# Side-chain changes in a nanobody against an XRE family regulator

The target was an XRE family transcriptional regulator from Haliangium ochraceum.

Target sequence: MSRELATTIGNAVRDGRKAFGLTQEQAAERLDICVDYYGRVERGIAIPSVSMLRRLAVAFGLDGNVLLGLSDADLDTSA

Starting nanobody (both chains are numbered sequentially as shown): QVQLQESGGGLVQAGGSLRLSCAASGNTYKISVIGWYRQAPGKEREFVAAIFWDGGTNYADSVKGRFTISRDNAKNTVYLQMNSLKPEDTAVYYCASGAGRYWGQGTQVTVSS

Predicted starting complex, target first:
């Protein structure tokens, strides 16, 4: 469970970085974290805290559902 | 959920300028980073420029020094000022967010020699 989630988060973060032409060093600098930790997040080795996950989403404009591995098949229950 | 609409494209002589606009709507964090991309006929889509939440920017080497990306947060609009245009800049220009998940329809820029 945590490994699958960590991989999902890592892949989404990596895609976000690459979409905007950043190296890992540049992304880590923008987030004010060390590049080694950033790289572990991308590789699915480290799971960011909730606070860090929010910062990653803002930094790359990522959909929170994508980061958490929640599919569009999780239908809106309000309607 | 996120909608992006480009405008400002057109035909311009080499050496000229154009300013593209990307009007964005959606959740603030989903449009916190906006990038411009372009695709010329028969070529792969390529990164042009990005602007981040903190106002930082990144540019492809091919446009650095000629293009400037900026944002008006009050209007939720991102601009790409394109100066010293070359025929090689001819392409459909797209704005995108969500690490390429959300794309506009594109605007044509044609630079004649």
């Amino acid at each position: 469970m945590s490994r699958e989630l960590a991989t999902t988060i890592g892949n989404a973060v990596r895609d976000g970085r690459k979409a905007f032409g950043l190296t890992q060093e540049q992304a880590a600098e923008r987030l004010d974290i060390c590049v080694d930790y950033y790289g572990r997040v991308e590789r699915g080795i480290a799971i960011p805290s909730v606070s860090m996950l929010r910062r990653l989403a803002v930094a790359f404009g990522l959909d929170g559902n994508v980061l958490l591995g929640l599919s569009d098949a999780d239908l809106d229950t309000s309607a | 959920q996120v909608q992006l609409q480009e405008s400002g494209g057109g035909l311009v002589q080499a050496g000229g300028s154009l300013r593209l606009s990307c009007a964005a709507s959606g959740n603030t964090y989903k449009i916190s980073v906006i990038g411009w991309y372009r695709q010329a006929p028969g070529k792969e889509r390529e990164f042009v420029a990005a602007i981040f939440w903190d106002g930082g920017t990144n540019y492809a080497d091919s446009v650095k020094g000629r293009f400037t990306i900026s944002r008006d947060n009050a209007k939720n609009t991102v601009y790409l000022q394109m100066n010293s245009l070359k025929p090689e800049d001819t392409a459909v220009y797209y704005c995108a967010s969500g690490a390429g998940r959300y794309w506009g329809q594109g605007t044509q820029v044609t630079v004649s020699s």

All structures and binding outcomes described here were computational predictions, and none was measured.

## Trial 1: K to L at position 30

The model suggested that changing K to L at position 30 left affinity for the target higher than before. In the binder's CDR1 loop, K30 had rested against target D63 and formed a salt bridge with it. Leucine kept the contact without the charge, which implied that nonpolar packing served this position better than the ion pair. The variant became the parent sequence, on which the next change was made.

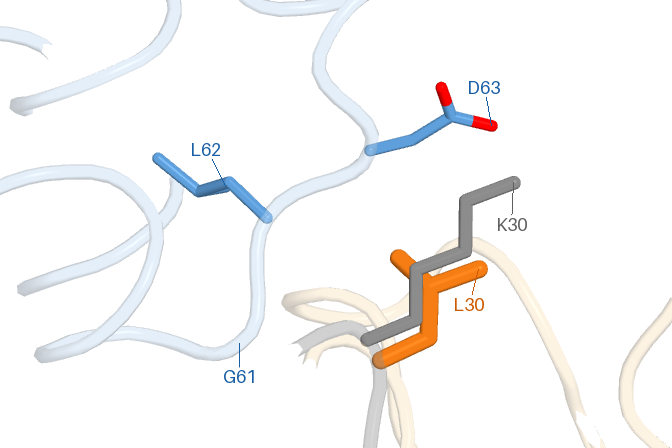
K to L at position 30 beside target G61, L62 and D63, with the old side chain gray, the new one orange and target residues blue. Only one of the repeated predictions is pictured each time, with dashes for its possible hydrogen bonds; the discussion ignores those that don't recur across predictions.

## Trial 2: A to I at position 50 and Y to R at position 102

Our model suggested that A to I at position 50, together with Y to R at position 102, severely hindered recognition of the target. In the parent sequence, A50 of CDR2 touched target F20, and Y102 of CDR3 made a hydrogen bond to target D63. The variant could not be placed reliably on the target, and the loss could not be assigned to either change alone. Neither was kept.

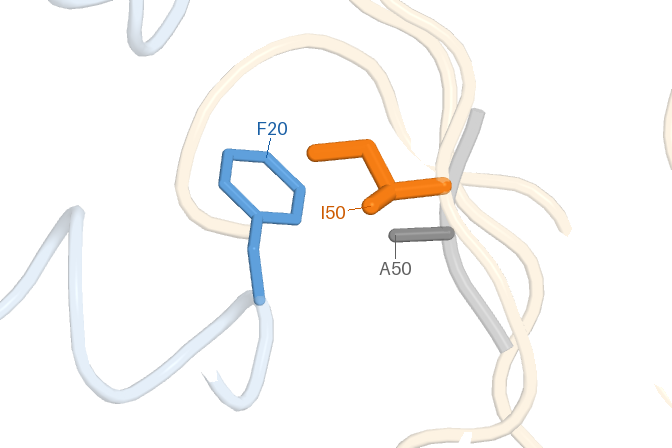
A to I at position 50, shown with target F20.

## Trial 3: S to Q at position 32 and G to R at position 56

Against the parent sequence, S to Q at position 32 with G to R at position 56 was predicted to make a poorer binder. Binder S32 had only grazed target V58 and G61, as had binder G56 at target R30. No dependable binding geometry emerged. A new arginine near target R30 might have caused charge repulsion, although its effect was not separated from that of the glutamine. The pair was dropped.

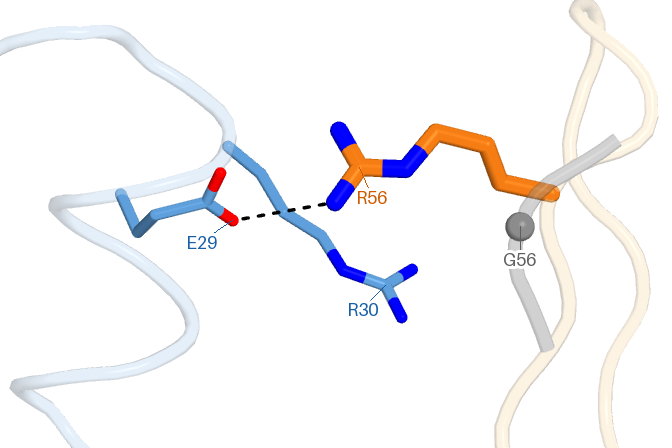
G to R at position 56, shown with target E29 and R30.

## Trial 4: Y to Q at position 29

Changing Y to Q at position 29 had no appreciable effect on predicted affinity. The CDR1 tyrosine had lain against target V58, whereas glutamine formed hydrogen bonds to the backbone of target A57 and L62. Polar bonding apparently made up for the lost ring packing without improving on it. The parent sequence retained Y29.

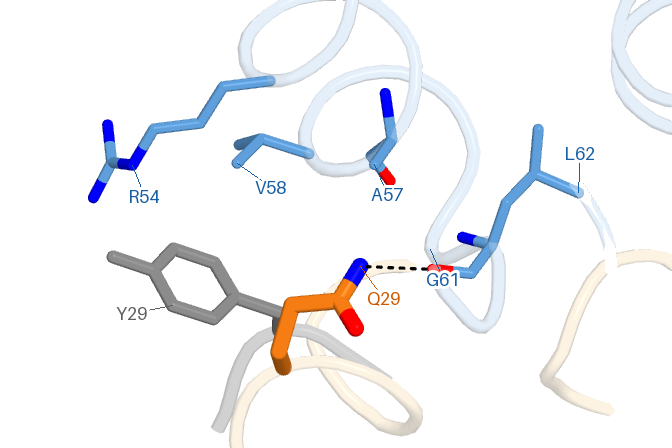
Y to Q at position 29, shown with target R54, A57, V58, G61 and L62.

## Trial 5: A to F at position 50

With A changed to F at position 50, the binder was predicted to underperform the parent sequence. The alanine methyl group had met the ring of target F20, but the phenylalanine variant had no well-defined placement. Two aromatic rings can pack favorably when there is room, so the likely difficulty was the bulk or rigid shape of the new side chain. The change was discarded.

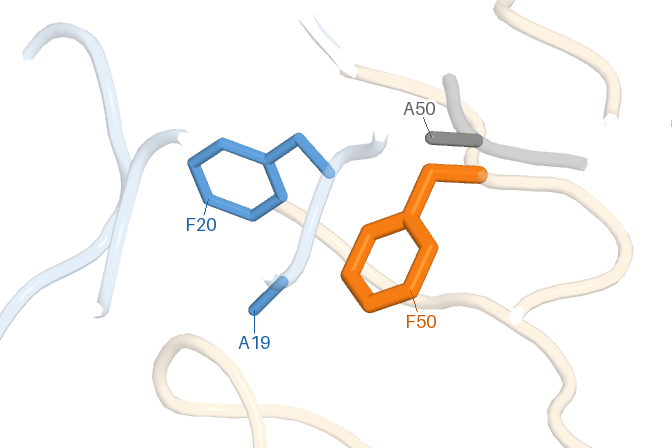
A to F at position 50, shown with target A19 and F20.

## Trial 6: L to F at position 30

The model suggested that L to F at position 30 left affinity about where it was. Phenylalanine leaned on target D63 as leucine had. Elsewhere, binder Y29 gained contact with target G61, while binder R101 lost contact with target V66. The position seemed to accept either an aliphatic or an aromatic hydrophobic group, and L30 stayed.

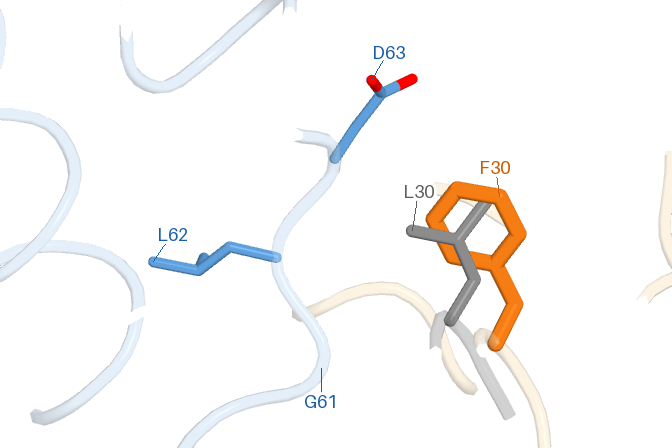
L to F at position 30, shown with target G61, L62 and D63.

## Trial 7: T to I at position 28

Our model suggested that T to I at position 28 made essentially no difference to recognition. Neither side chain at this CDR1 position held a persistent contact with the target, so the added hydrophobic surface presumably had nothing to bury itself against. The parent sequence kept T28.

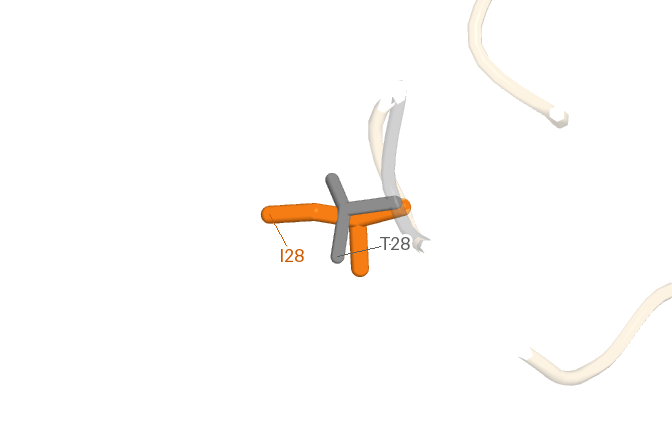
T to I at position 28, with no target residue near enough to be drawn.

## Trial 8: S to H at position 32

Against the parent sequence, S to H at position 32 was predicted to make a better binder. Serine had brushed target V58 and G61, and histidine made no lasting contact, so direct interactions did not explain the gain.

Its CDR1 neighbors, however, became more engaged. Binder Y29 and L30 both gained packing against target G61, and Y29 added a hydrogen bond to the backbone of target G64, although binder Y37 lost its packing against target A19. Histidine may have favored a loop conformation that presented these neighbors better. H32 was carried forward.

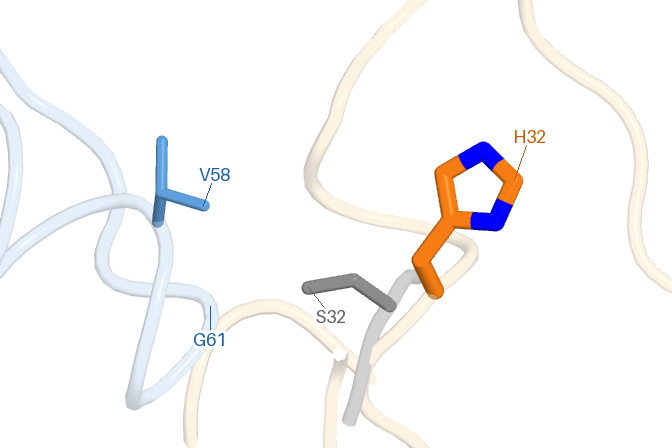
S to H at position 32, shown with target V58 and G61.

## Trial 9: L to A at position 30 and N to W at position 58

The expected effect on affinity of L to A at position 30 with N to W at position 58 was strongly detrimental. Binder L30 had covered target G61 and L62. In CDR2, N58 had hydrogen-bonded to the backbone of target F20 and G21 while touching target L22. The variant gave no trustworthy complex. Alanine lacks the reach of leucine, and tryptophan cannot reproduce the bonding of a compact amide, so either change could have been responsible. Both were rejected.

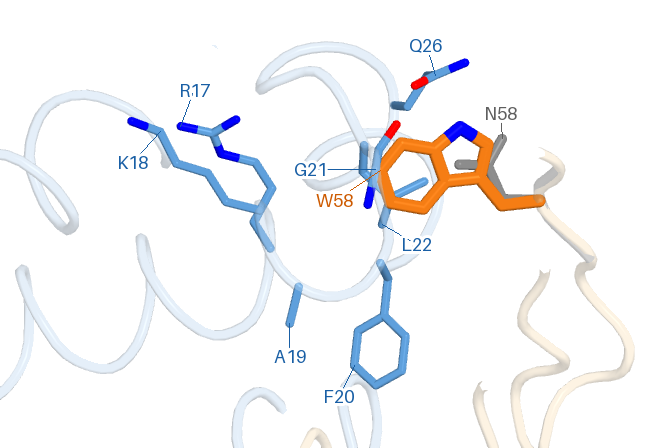
N to W at position 58, overlaid on the parent's pose, with target R17, K18, A19, F20, G21, L22 and Q26.

## Trial 10: A to G at position 99

With A changed to G at position 99, the binder fell short of the parent sequence in the predictions. A99 of CDR3 had nestled against target F20, whereas glycine only skimmed that residue and its surroundings. Binder Y29 also lost its packing against target L62, as did L30 against target G61 and L62.

A new hydrogen bond from binder H32 to the backbone of target V58, and restored packing of binder Y37 against target A19, did not compensate. The alanine methyl group probably filled a small space and may also have steadied the loop. A99 was retained.

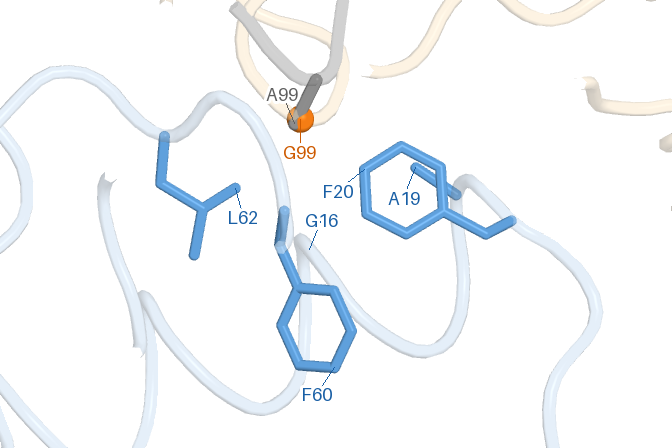
A to G at position 99, shown with target G16, A19, F20, F60 and L62.

## Trial 11: G to D at position 35 and F to M at position 52

The model suggested that G to D at position 35 with F to M at position 52 left affinity far lower than before. Binder G35 had been just within reach of target F20, and F52 of CDR2 had pressed against target F20, L22 and R30. The variant's placement was uncertain. A carboxylate beside a nonpolar ring and the loss of a broad aromatic face were both plausible penalties. Neither change was adopted.

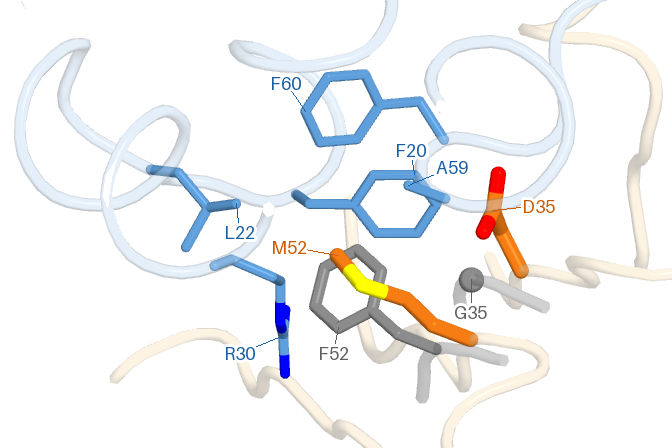
F to M at position 52 and G to D at position 35, shown with target F20, L22, R30, A59 and F60.

## Trial 12: W to R at position 53

Our model suggested that W to R at position 53 enhanced recognition of the target. Both side chains at this CDR2 position lay against target V58, and a backbone hydrogen bond between binder G98 and target G61 disappeared, so the contacts did not account for the improvement. One possibility was that arginine suited a partly exposed site, since it can pack through its methylene groups while its charged tip stays in water. R53 entered the parent sequence.

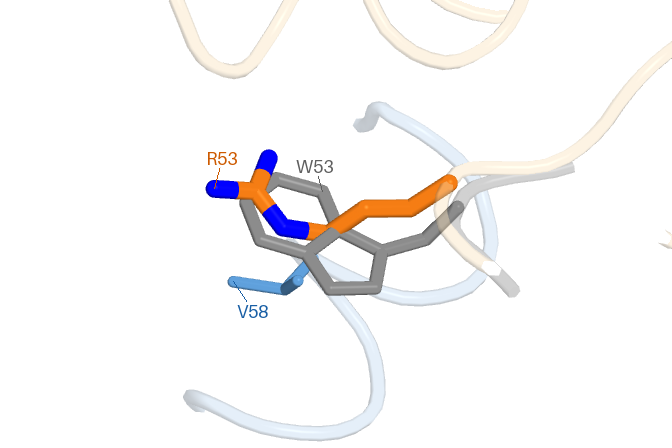
W to R at position 53, shown with target V58.

## Trial 13: N to S at position 58 and A to Q at position 99

Against the parent sequence, N to S at position 58 with A to Q at position 99 was predicted to make a much poorer binder. No reliable complex was obtained. Serine may have been too short to keep the hydrogen bonds from binder N58 to the backbone of target F20 and G21. Equally, glutamine may have been too large where binder A99 had met target F20. The pair was set aside.

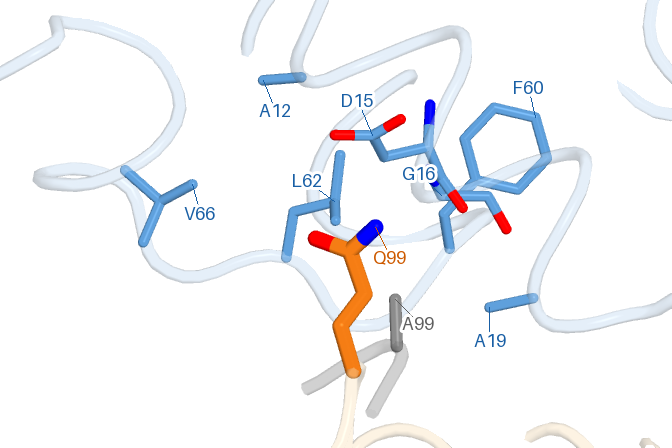
A to Q at position 99, shown with target A12, D15, G16, A19, F60, L62 and V66.

## Trial 14: A to I at position 50 and R to T at position 101

The computed effect on affinity of A to I at position 50 with R to T at position 101 was beneficial. Isoleucine preserved the contact with target F20 while offering more nonpolar surface. In CDR3, R101 had packed against target V66, whereas threonine made only glancing contact with target D63 and V66. Binder L30 also regained contact with target D63.

Both changes were carried forward, and neither could be credited alone. The tolerance of I50 here cast suspicion on Y to R at position 102 in trial 2, although the parent sequence had changed in between.

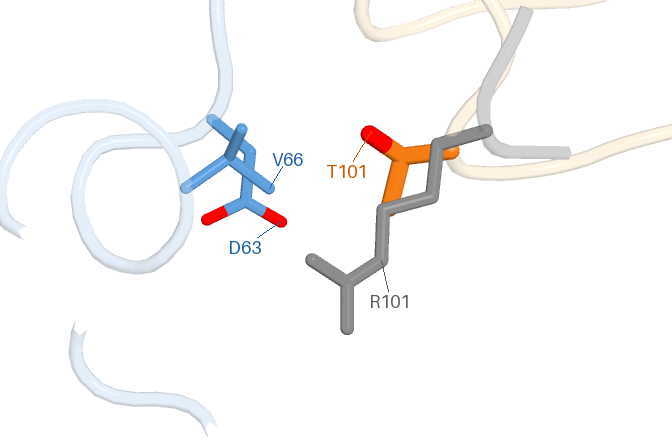
R to T at position 101, shown with target D63 and V66.

## Trial 15: L to Q at position 30 and F to I at position 52

With L to Q at position 30 and F to I at position 52 in place, the binder was predicted to underperform the parent sequence by a wide margin. Binder L30 had spanned target G61, L62 and D63, and binder F52 had rested on target F20 and R30. The variant could not be positioned with confidence. Added polarity at the first site or loss of the flat ring at the second could have undermined the packing. Both changes were dropped.

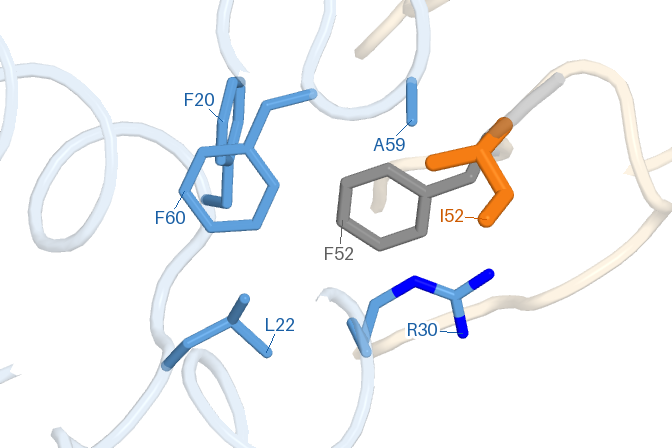
F to I at position 52, overlaid on the parent's pose, with target F20, L22, R30, A59 and F60.

## Trial 16: Y to M at position 29 and A to L at position 99

The model suggested that Y to M at position 29 with A to L at position 99 left affinity much lower. Binder Y29 had by then packed against target A57, V58 and L62 and hydrogen-bonded to the backbone of target L62 and G64. Methionine had no hydroxyl for such bonding, and leucine may have overfilled the space that binder A99 occupied beside target F20. With no clear bound structure, these explanations could not be distinguished. The parent sequence stood.

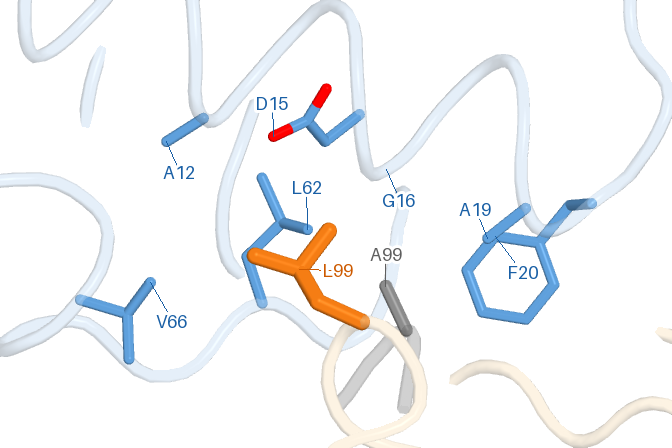
A to L at position 99, shown with target A12, D15, G16, A19, F20, L62 and V66.

## Trial 17: D to Y at position 54

Our model suggested that D to Y at position 54 greatly hindered recognition. D54 of CDR2 had formed a salt bridge with target R30, and the tyrosine variant had no convincing binding geometry. Because the change was made alone, it pointed to the importance of that ion pair, though the added bulk may also have contributed. D54 was kept.

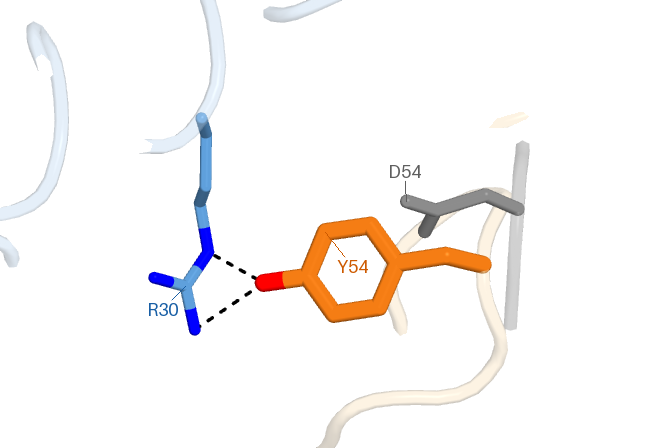
D to Y at position 54, shown with target R30.

## The resulting design and the target's preferences

The best design was that of trial 14, which was predicted to bind far better than the starting nanobody, through a confidently modelled interface. It carried K to L at position 30, S to H at position 32, A to I at position 50, W to R at position 53 and R to T at position 101.

Final sequence: QVQLQESGGGLVQAGGSLRLSCAASGNTYLIHVIGWYRQAPGKEREFVAIIFRDGGTNYADSVKGRFTISRDNAKNTVYLQMNSLKPEDTAVYYCASGAGTYWGQGTQVTVSS

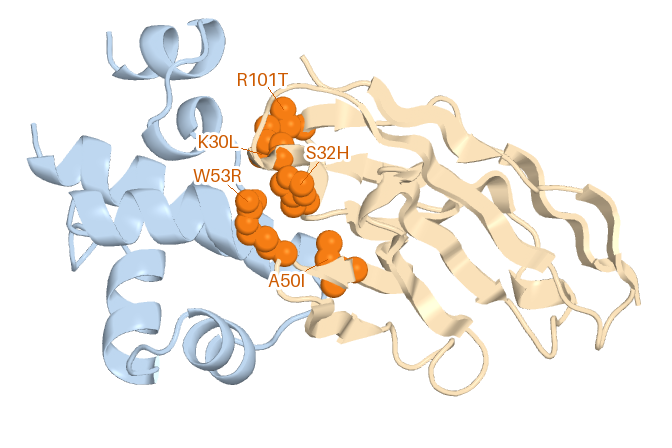
The whole final complex, with the target pale blue, the binder pale orange and the side chains that differ from the start as orange spheres.

The predictions favored a nonpolar enclosure for target F20, built from binder F47, I50, F52 and A99. Size appeared to matter: position 50 accommodated alanine or isoleucine, and alanine did best among the variants at position 99. Polar contacts bordered this patch, with an acidic side chain at binder position 54 pairing with target R30, and binder N58 and framework Y37 bonding to the target backbone from A19 to G21.

Along target A57 to G64, the predictions favored a hydrogen-bonding tyrosine or glutamine at binder position 29 and a hydrophobic leucine or phenylalanine at position 30, with binder V33 against target F60 and G61. Histidine at position 32 and arginine at position 53 also helped, for less certain reasons.

The clearest changes to avoid were phenylalanine at position 50, glycine at position 99 and especially tyrosine at position 54. Every variant that replaced binder F52 or N58, or enlarged A99, was also predicted to be far worse, but each carried a second change, so the case for preserving those features was suggestive rather than settled.